# Designing an antibody Fv against the ABM domain-containing protein of Gordonia amarae

The target, ABM domain-containing protein: MSPDLAVSAVQELAQLTIVPGSAGEFEAAFGKVLPALRSASGCLGAELLRSVDVPDTYVLRVDWARLEDHTEHFPASEAGQQVFEVLKSYCAGPPHVIHVATAGVNG

The starting design, an antibody Fv whose VH and VL are each numbered sequentially from their own first residue: VH: EVQLVESGGGLVQPGGSLRLSCATSGYTSDLYYTHWVRQAPGKGLEWVASITSYSNSINYNQRFKGRFTISLDKSKRTAYLQMNSLRAEDTAVYYCASGGFHYFQYWGQGTLVTVSS VL: DIQMTQSPSSLSASVGDRVTITCRASQSLNSLGSRKVHWYQQKPGKAPKVLISYVSILQSGVPSRFSGSGSGTDFTLTISSLQPEDFATYYCQHSDEDAWTFGQGTKVEIK

Backbone model:
């Protein structure tokens, strides 16, 4: 069976720009909802990364079993709503989001 | 570039109804708000309602309780404002707006609603 | 409910003058909320345009003569040297999780 028929795992990369001066408050608030995100259906792992060279900037990295687990199921879930409430409060604007998979060049 | 286009304004009698549309284009993310903001002739700006495309979270200015309903057709990227039981004081230019989560970065051209006998 | 009260309601000034407009919240804002105050310019017949977001962040393309400051309940928009194109009405706006609230506006007229 080919990999394309069995698995559609993807990684969400969401760049977050935070309301200026609120990064510490954001990290505390996000930490409280991170367990809910990690327990969401289709979530294989989640990590909040802080930019070391751009102030108030983060990348949320989430491994999803399928793209639809993020784009369709998560927004409708309780966990998705909890995470959205934190992003709504602390993000200065809409996240920049892409979904990636391992490129063939990596072997 | 994000663009917002309102339509549906016009003349309506008191007690009547009207539905406004806001067509949105140019967003590269599904996570954004669409807002309605109105301005009566010679008056200031007044926020009416907001909806987000992400979770269909909806907020209303309490002044319009029960009379105005915001909705979103995600496939058309079009928000609607259904206005019922209209009164003369609802006469205004209605803007749709969007952008940041806490401020109005993008604005449409506005659509005029006139409520008059 | 938070209300935002601007002063003055209108003013007249000459080209080159320093202009200050204030916006006051009806109650003290918490740390996060006090950062969510924004300023708009509106010219007759046009939609508003954001000048400043998050108290003091100048929007792209907005001249450096515009600046914002404030905390707690009191917020200020300053135009350091008024230009003819600055004739407009200015609004402050605050948001919390449930509401987006405008001040009543300040009309700036050129003498």
């Amino acid at each position: 069976m080919s990999p394309d028929l069995a698995v559609s795992a993807v990684q969400e990369l969401a760049q977050l720009t935070i309301v200026p001066g609120s990064a510490g408050e954001f990290e505390a608030a996000f930490g409280k909802v991170l367990p809910a995100l990690r327990s969401a259906s289709g979530c294989l792992g989640a990590e909040l990364l802080r930019s070391v060279d751009v102030p108030d900037t983060y990348v949320l990295r989430v491994d999803w079993a399928r793209l639809e687990d993020h784009t369709e199921h998560f927004p409708a879930s309780e966990a998705g709503q909890q995470v959205f409430e934190v992003l709504k409060s602390y993000c200065a604007g809409p996240p920049h989001v892409i979904h990636v998979a391992t490129a063939g060049v990596n072997g | 570039e994000v663009q917002l286009v309102e339509s549906g304004g016009g003349l309506v009698q008191p007690g009547g109804s009207l539905r406004l549309s806001c067509a949105t284009s140019g967003y590269t993310s599904d996570l954004y708000y669409t807002h309605w903001v109105r301005q009566a002739p010679g008056k200031g700006l007044e926020w009416v309602a907001s909806i987000t495309s992400y979770s269909n979270s909806i907020n209303y200015n309490q002044r319009f309780k029960g009379r105005f309903t915001i909705s979103l057709d995600k496939s058309k990227r079009t928000a609607y404002l259904q206005m019922n039981s209209l009164r003369a004081e609802d006469t205004a230019v209605y803007y749709c707006a969007s952008g940041g989560f806490h401020y109005f970065q993008y604005w449409g051209q506005g659509t005029l609603v006139t409520v008059s006998s | 409910d938070i209300q935002m009260t601007q002063s003055p309601s209108s003013l007249s000034a000459s080209v080159g003058d320093r202009v200050t407009i204030t916006c006051r919240a009806s109650q003290s804002l918490n740390s996060l909320g006090s950062r969510k105050v924004h300023w708009y310019q509106q010219k007759p017949g046009k939609a508003p345009k954001v000048l400043i977001s998050y108290v003091s962040i100048l929007q792209s393309g907005v001249p450096s003569r515009f600046s914002g400051s404030g905390s707690g309940t009191d917020f200020t928009l300053t135009i350091s040297s008024l230009q003819p194109e600055d004739f407009a009405t200015y609004y402050c706006q605050h948001s919390d999780e449930d509401a987006w609230t405008f001040g009543q506006g300040t009309k700036v007229e050129i003498k």

Every structure and every outcome described here was computed by a structure prediction model; none of the binding was measured in the laboratory.

## 1. VH Leu31→Phe, VH Tyr33→Met and VL Gly33→Ser

The first design carried three mutations: Leu31→Phe and Tyr33→Met in CDR-H1, and Gly33→Ser in CDR-L1. It scored above the starting design and became the running best.

VH Leu31 had rested against the target's Phe84 and Pro95. Phe31 kept Pro95 and reached Val97, but gave up Phe84, which VH Phe101 now touched instead. Met33 stayed against the target's Lys88, as Tyr33 had, and VL residue 33 had no steady contact before or after. A larger aromatic side chain at VH 31 plausibly suited this nonpolar surface, but the three mutations came together, so none can claim the gain.

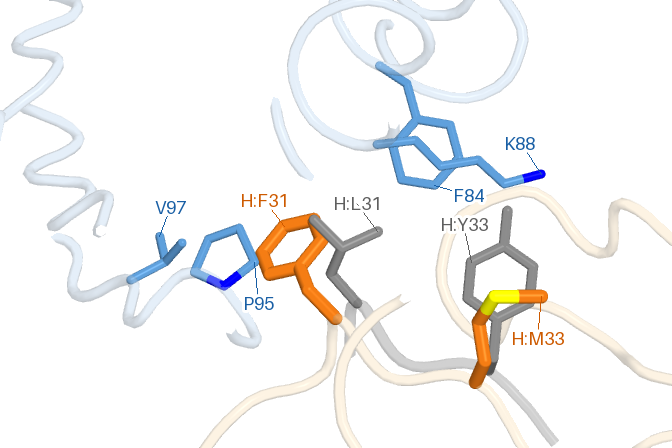
VH Leu31→Phe and Tyr33→Met beside target residues Phe84, Lys88, Pro95 and Val97, with the old side chains gray, the new ones orange and the target's residues blue. The close-ups each come from a single predicted structure, whose polar contacts are dashed; the text follows the consensus of the predictions, so the two can differ.

## 2. VH Thr52→Tyr, VH Gly99→Gln, VL Tyr54→Arg and VL Ile57→Val

The next design changed Thr52→Tyr in CDR-H2, Gly99→Gln in CDR-H3, and both Tyr54→Arg and Ile57→Val in CDR-L2. Its score fell far below the running best, which was kept.

VL Tyr54 had lain against the target's Val19, Pro20 and Ala92, with a side-chain hydrogen bond to the backbone of Ala92. Arg54 lost that bond and kept only marginal contact with Pro20 and Ala92. VL Val57 also lost Ile57's contact with Pro20. On the heavy chain, Tyr52 held Phe84 and added Pro94, while Gln99 changed little. A likely contributor is the swap of an aromatic ring for a charged, flexible chain on a mostly nonpolar patch, though four mutations moved at once.

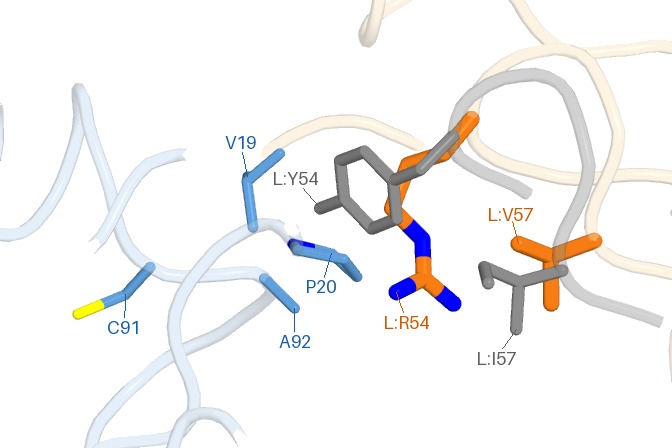
VL Tyr54→Arg and Ile57→Val beside target residues Val19, Pro20, Cys91 and Ala92.

## 3. VH Thr52→Val, VH Ser55→Thr, VL Ser31→Gln and VL Trp100→Tyr

Here CDR-H2 received Thr52→Val and Ser55→Thr, CDR-L1 received Ser31→Gln, and CDR-L3 received Trp100→Tyr. Predicted affinity was higher than for the running best, and all four mutations were carried forward.

Val52 kept the contact with the target's Phe84 and added Lys88. Thr55 also kept Phe84, while gaining contact with Gln81 and a hydrogen bond from its own backbone to Gln81. Nearby, VH Tyr54 now touched Phe74 and hydrogen-bonded to His70, both side chain and backbone. The two light-chain mutations made little or no target contact. The extra methyl group of threonine may have helped fill the space near Phe84, but the shares of the four mutations remain unknown.

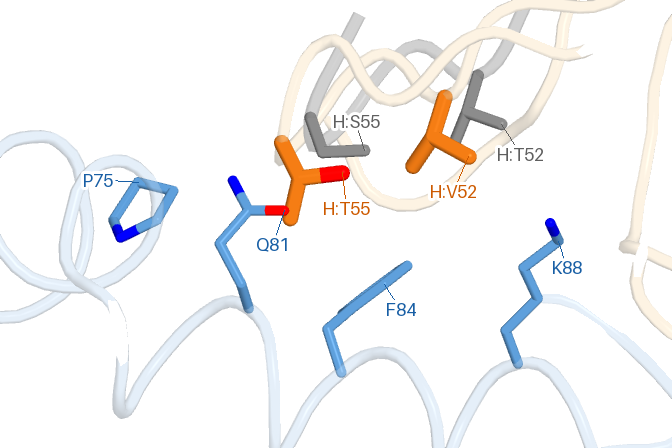
VH Thr52→Val and Ser55→Thr beside target residues Pro75, Gln81, Phe84 and Lys88.

## 4. VL Ala99→Ser

This design had a single mutation in CDR-L3, Ala99→Ser. It scored level with the running best and was not carried forward.

Neither alanine nor serine had a steady contact with the target, and no other contact shifted. A small polar hydroxyl added away from the interface would be expected to matter little, which fits the flat result.

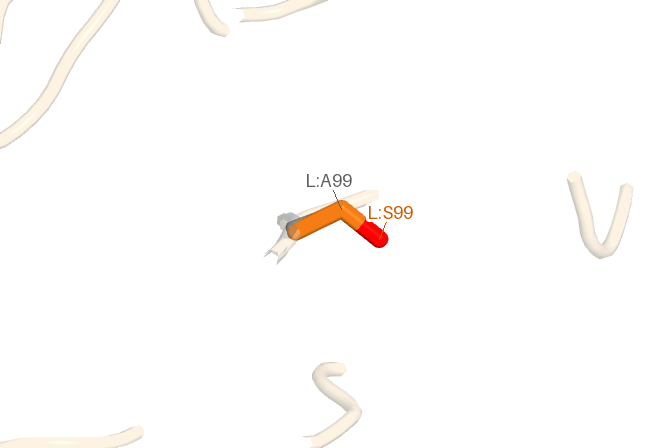
VL Ala99→Ser, with no target residue close enough to be drawn.

## 5. VH Tyr32→Gly

Another single mutation followed, Tyr32→Gly in CDR-H1. The design scored above the running best and replaced it.

That may seem odd, since a large aromatic residue was traded for one with no side chain. But Tyr32 had made no steady target contact. With Gly32 in place, its neighbors did more: VH Ser29 met the target's Pro94, and VH Phe31 regained Phe84. VH Phe101 lost Leu87 in exchange. The inference is one of size: removing a bulky, idle side chain may have let the rest of the loop settle closer.

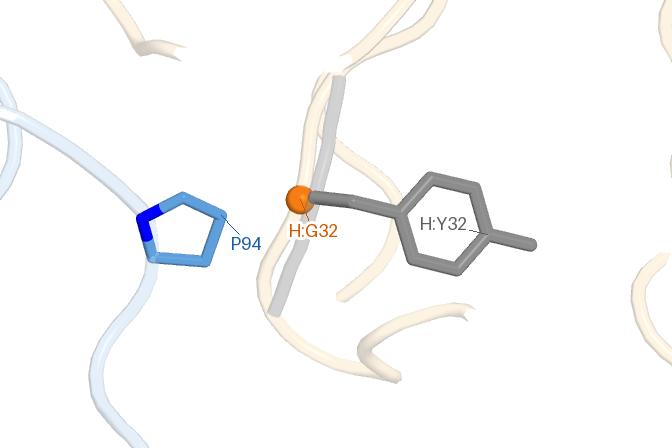
VH Tyr32→Gly beside target residue Pro94.

## 6. VL Gln31→Arg, VL Ile57→Thr and VL Asp98→Asn

Three light-chain mutations were combined: Gln31→Arg in CDR-L1, Ile57→Thr in CDR-L2 and Asp98→Asn in CDR-L3. The score was essentially unchanged, and the running best stayed in place.

Arg31 formed a salt bridge with the target's Glu25, where Gln31 had only grazed it. Thr57, smaller and more polar than isoleucine, kept little of the contact with Pro20. Residue 98 had no steady contact in either form. The new charge pair may have been offset by the weaker contact at Pro20, but this design cannot separate the two.

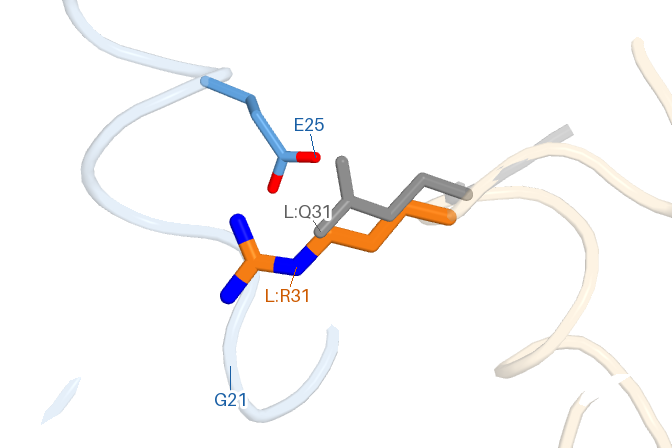
VL Gln31→Arg beside target residues Gly21 and Glu25.

## 7. VH Phe31→Leu, VH Tyr54→Leu, VH Thr55→Lys and VL Ile57→Val

This design changed Phe31→Leu in CDR-H1, Tyr54→Leu and Thr55→Lys in CDR-H2, and Ile57→Val in CDR-L2. Predicted affinity was far lower, so none of the four was kept.

VH Leu54 lost both hydrogen bonds to the target's His70 and the contacts with Phe74 and Phe84, leaving only Pro75. Leu31 gave up His70 and Val97, though it gained Pro95. Lys55 made side-chain hydrogen bonds to Gln81 and to the backbone of Pro75, yet lost the backbone bond of Thr55. VL Val57 still touched Pro20. Leucine has neither tyrosine's ring nor its hydroxyl, a plausible part of the loss, but the bundle hides how much.

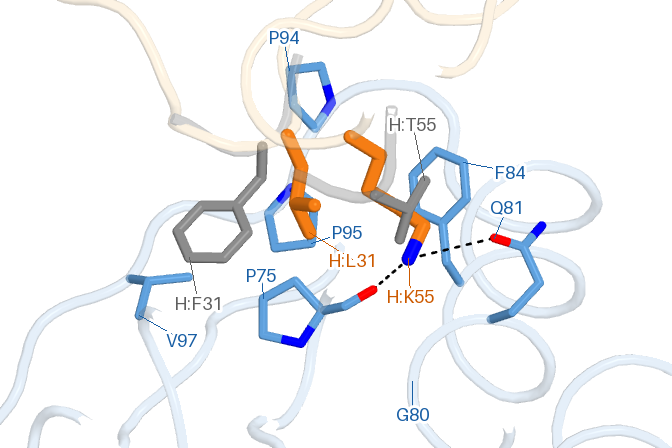
VH Phe31→Leu and Thr55→Lys beside target residues including Pro75, Gln81, Phe84, Pro95 and Val97.

## 8. VH Tyr54→Gly

Now VH Tyr54 in CDR-H2 was changed alone, to glycine. The design scored far below the running best, which carried on unchanged.

With no other mutation present, the fall belongs to this position. Tyr54 had hydrogen-bonded to the target's His70, side chain and backbone, and had lain against Phe74, Pro75 and Phe84. Gly54 kept only a slight touch on Pro75. VH Phe31 shifted too, losing His70 and Val97 while gaining Pro75. The simplest inference is that an aromatic, polar-tipped side chain was doing work here that glycine cannot do.

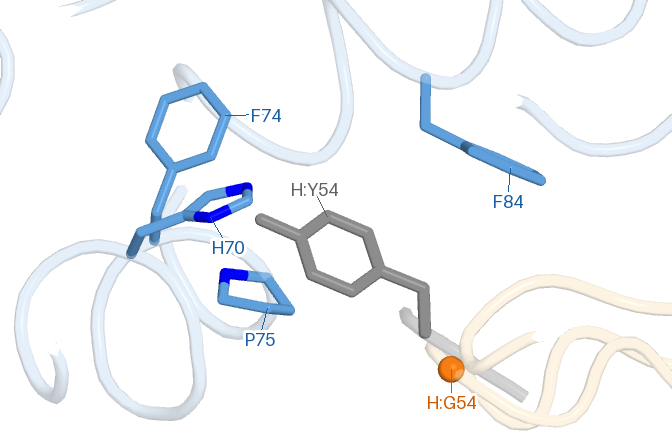
VH Tyr54→Gly beside target residues His70, Phe74, Pro75 and Phe84.

## 9. VL Gln31→Asn

The CDR-L1 mutation Gln31→Asn was tested by itself. It made no real difference to the score, and Gln31 was retained.

The contacts did change. Asn31 hydrogen-bonded to the target's Glu25 and to the backbone of Gly21. Meanwhile VL Arg35 lost its salt bridge with Glu25 and its hydrogen bonds to Ser22 and the backbone of Gly21, gaining one to the backbone of Pro20. One set of polar contacts seems to have replaced another, with little net effect.

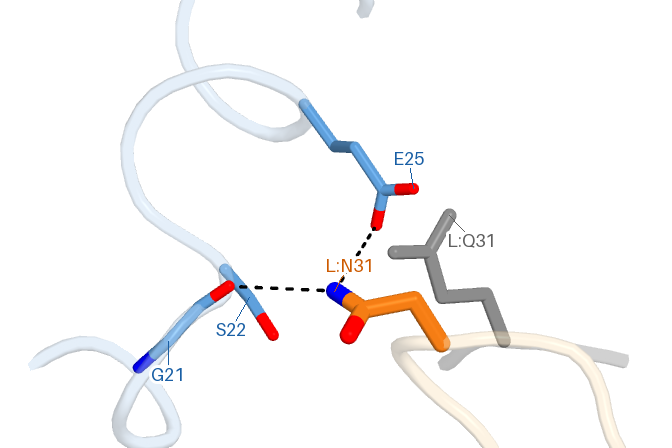
VL Gln31→Asn beside target residues Gly21, Ser22 and Glu25.

## 10. VL Arg35→Gln

Next came Arg35→Gln, also in CDR-L1 and also alone. Again the score held steady, and the running best did not change.

Arg35 had paired with the target's Glu25, hydrogen-bonded to Ser22 and the backbone of Gly21, and touched Val19. The uncharged Gln35 kept only Val19, while VL Gln31 picked up a hydrogen bond to the backbone of Gly21. Losing a salt bridge at no predicted cost suggests that this charge pair contributed little, perhaps because water competes for such groups.

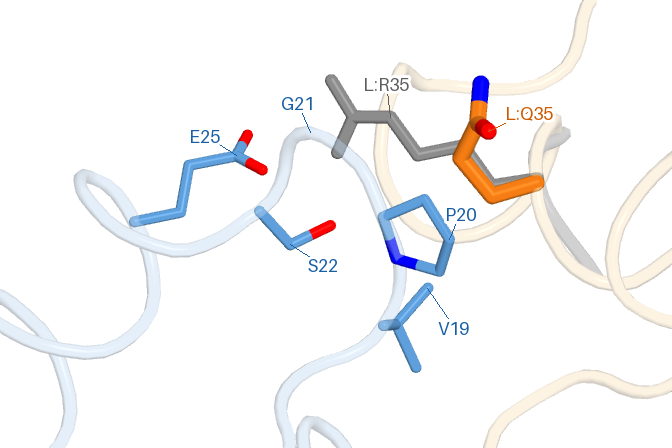
VL Arg35→Gln beside target residues Val19, Pro20, Gly21, Ser22 and Glu25.

## 11. VH Gly32→Ser, VH Thr55→Val and VL Glu97→Thr

This design joined Gly32→Ser in CDR-H1, Thr55→Val in CDR-H2 and Glu97→Thr in CDR-L3. It scored below the running best, and all three were dropped.

VH Val55 kept every listed contact of Thr55: Pro75, Gln81, Phe84 and the backbone hydrogen bond to Gln81. VL Thr97 even gained a backbone hydrogen bond to the target's Lys88. The losses lay in CDR-H1, where Ser29 left Pro94 and Phe31 left His70 and Phe84. Adding even a small side chain at VH 32 may have disturbed that loop, but the design does not isolate it.

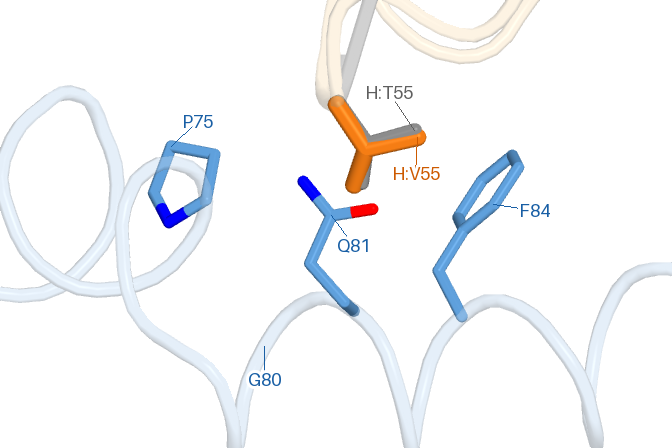
VH Thr55→Val beside target residues Pro75, Gly80, Gln81 and Phe84.

## 12. VH Val52→Ile, VH Ser57→Thr, VH Phe101→Leu and VL Gln31→Gly

Four mutations were made: Val52→Ile and Ser57→Thr in CDR-H2, Phe101→Leu in CDR-H3, and Gln31→Gly in CDR-L1. Predicted affinity dropped far below that of the running best, which remained the one to build on.

VH Phe101 had touched the target's Phe84, Lys88, Cys91, Gly93, Pro94 and Pro95; Leu101 kept only Cys91, Gly93 and Pro94. Ile52 held Phe84 and added Lys88, whereas Thr57 lost its slight contacts. VH Phe31 also moved away from His70 and Val97. Leucine's smaller, non-aromatic side chain probably covered less of this surface, though the blame cannot be assigned to it alone.

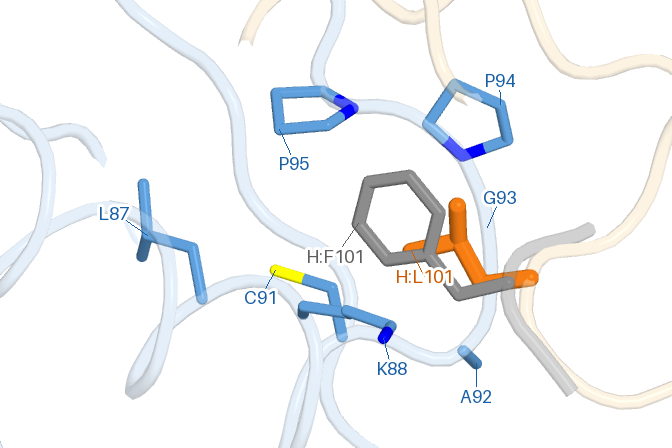
VH Phe101→Leu beside target residues including Lys88, Cys91, Gly93, Pro94 and Pro95.

## 13. VH Gly32→Ile, VH Tyr54→Leu and VL Tyr54→Met

This design placed Gly32→Ile in CDR-H1, Tyr54→Leu in CDR-H2 and Tyr54→Met in CDR-L2. It too scored far below the running best, and nothing was carried over.

VH Leu54 again held only the target's Pro75, without the His70 hydrogen bonds. VL Met54 kept Val19, Pro20 and Ala92 but lost the hydrogen bond to Ala92's backbone, as expected for a side chain without a hydroxyl. VH Ile32 gained contact with Pro94, while Met33 lost Lys88. The loss of VH Tyr54 is a likely contributor, given the glycine result, but the other two mutations were not tested separately.

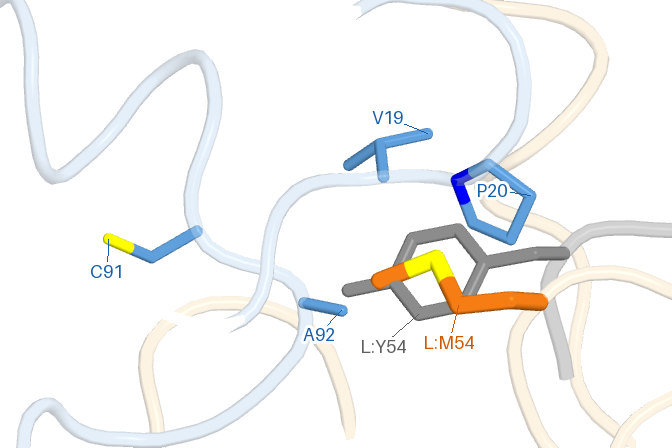
VL Tyr54→Met beside target residues Val19, Pro20, Cys91 and Ala92.

## 14. VH Thr55→Ile

CDR-H2 was revisited with one mutation, Thr55→Ile. The design scored below the running best, so threonine stayed.

Ile55 still touched the target's Pro75, Gln81 and Phe84, but the backbone hydrogen bond to Gln81 was gone. VL Glu97 gained a backbone hydrogen bond to Lys88, evidently without making up the difference. Isoleucine is bulkier than threonine, and that size may have shifted the loop enough to cost the bond.

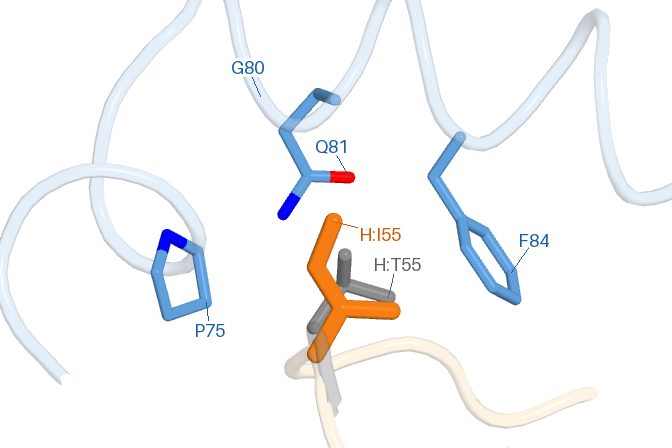
VH Thr55→Ile beside target residues Pro75, Gly80, Gln81 and Phe84.

## 15. VH Thr55→Ser

The same position was then given a smaller residue, Thr55→Ser. Predicted affinity was again lower, and the running best stood.

Ser55 kept only faint contact with the target's Pro75, Gln81 and Phe84, and lost the backbone hydrogen bond to Gln81. VH Tyr54 also lost Phe74, though Val52 gained Lys88. Serine keeps the hydroxyl but lacks threonine's methyl group, so the missing bulk is a reasonable explanation.

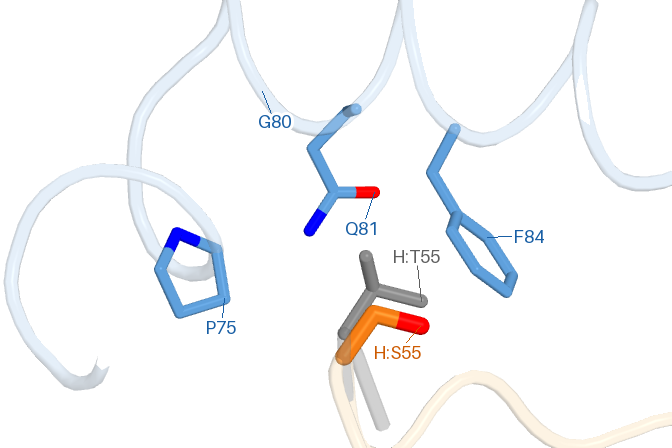
VH Thr55→Ser beside target residues Pro75, Gly80, Gln81 and Phe84.

## What this target wants from a binder

The overall best was the design made by VH Tyr32→Gly, which also carried the mutations kept from the first and third designs. It scored far above the starting design: VH: EVQLVESGGGLVQPGGSLRLSCATSGYTSDFGMTHWVRQAPGKGLEWVASIVSYTNSINYNQRFKGRFTISLDKSKRTAYLQMNSLRAEDTAVYYCASGGFHYFQYWGQGTLVTVSS VL: DIQMTQSPSSLSASVGDRVTITCRASQSLNQLSSRKVHWYQQKPGKAPKVLISYVSILQSGVPSRFSGSGSGTDFTLTISSLQPEDFATYYCQHSDEDAYTFGQGTKVEIK

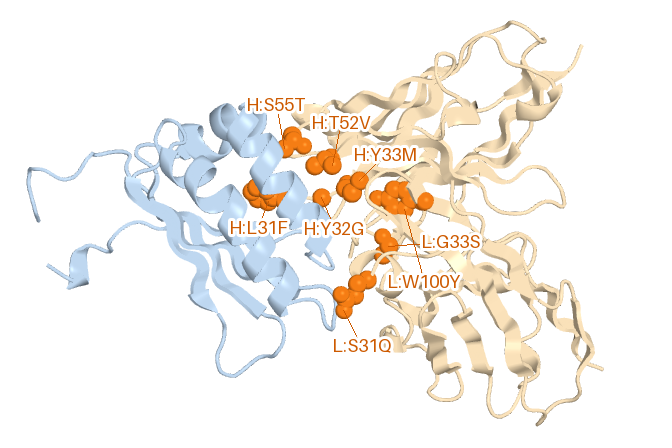
The whole complex, with the target pale blue, the binder pale orange and the side chains that differ from the start shown as orange spheres.

The clearest lesson concerned VH 54. The predictions favor tyrosine there, against the target's His70, Phe74, Pro75 and Phe84; glycine alone was very costly, and leucine appeared only in designs that fell far. At VH 55 they favor threonine: serine and isoleucine each lost ground alone, and valine and lysine did so in company.

At VH 32 they favor glycine over tyrosine, and the designs with serine or isoleucine there fared worse, though other mutations came with them. Support is more tentative for phenylalanine at VH 31 and 101, valine at VH 52 and tyrosine at VL 54, because these were only ever changed in groups. Even so, aromatic side chains facing Phe84 and the loop from Cys91 to Pro95 look worth keeping.

The rim around Glu25 was forgiving. Asparagine at VL 31 and glutamine at VL 35 left the score unchanged, so the predictions give little reason to chase extra charge pairs there. What they favor avoiding is a stripped or shortened side chain at VH 54, a residue larger or smaller than threonine at VH 55, and, more cautiously, a charged replacement for VL Tyr54.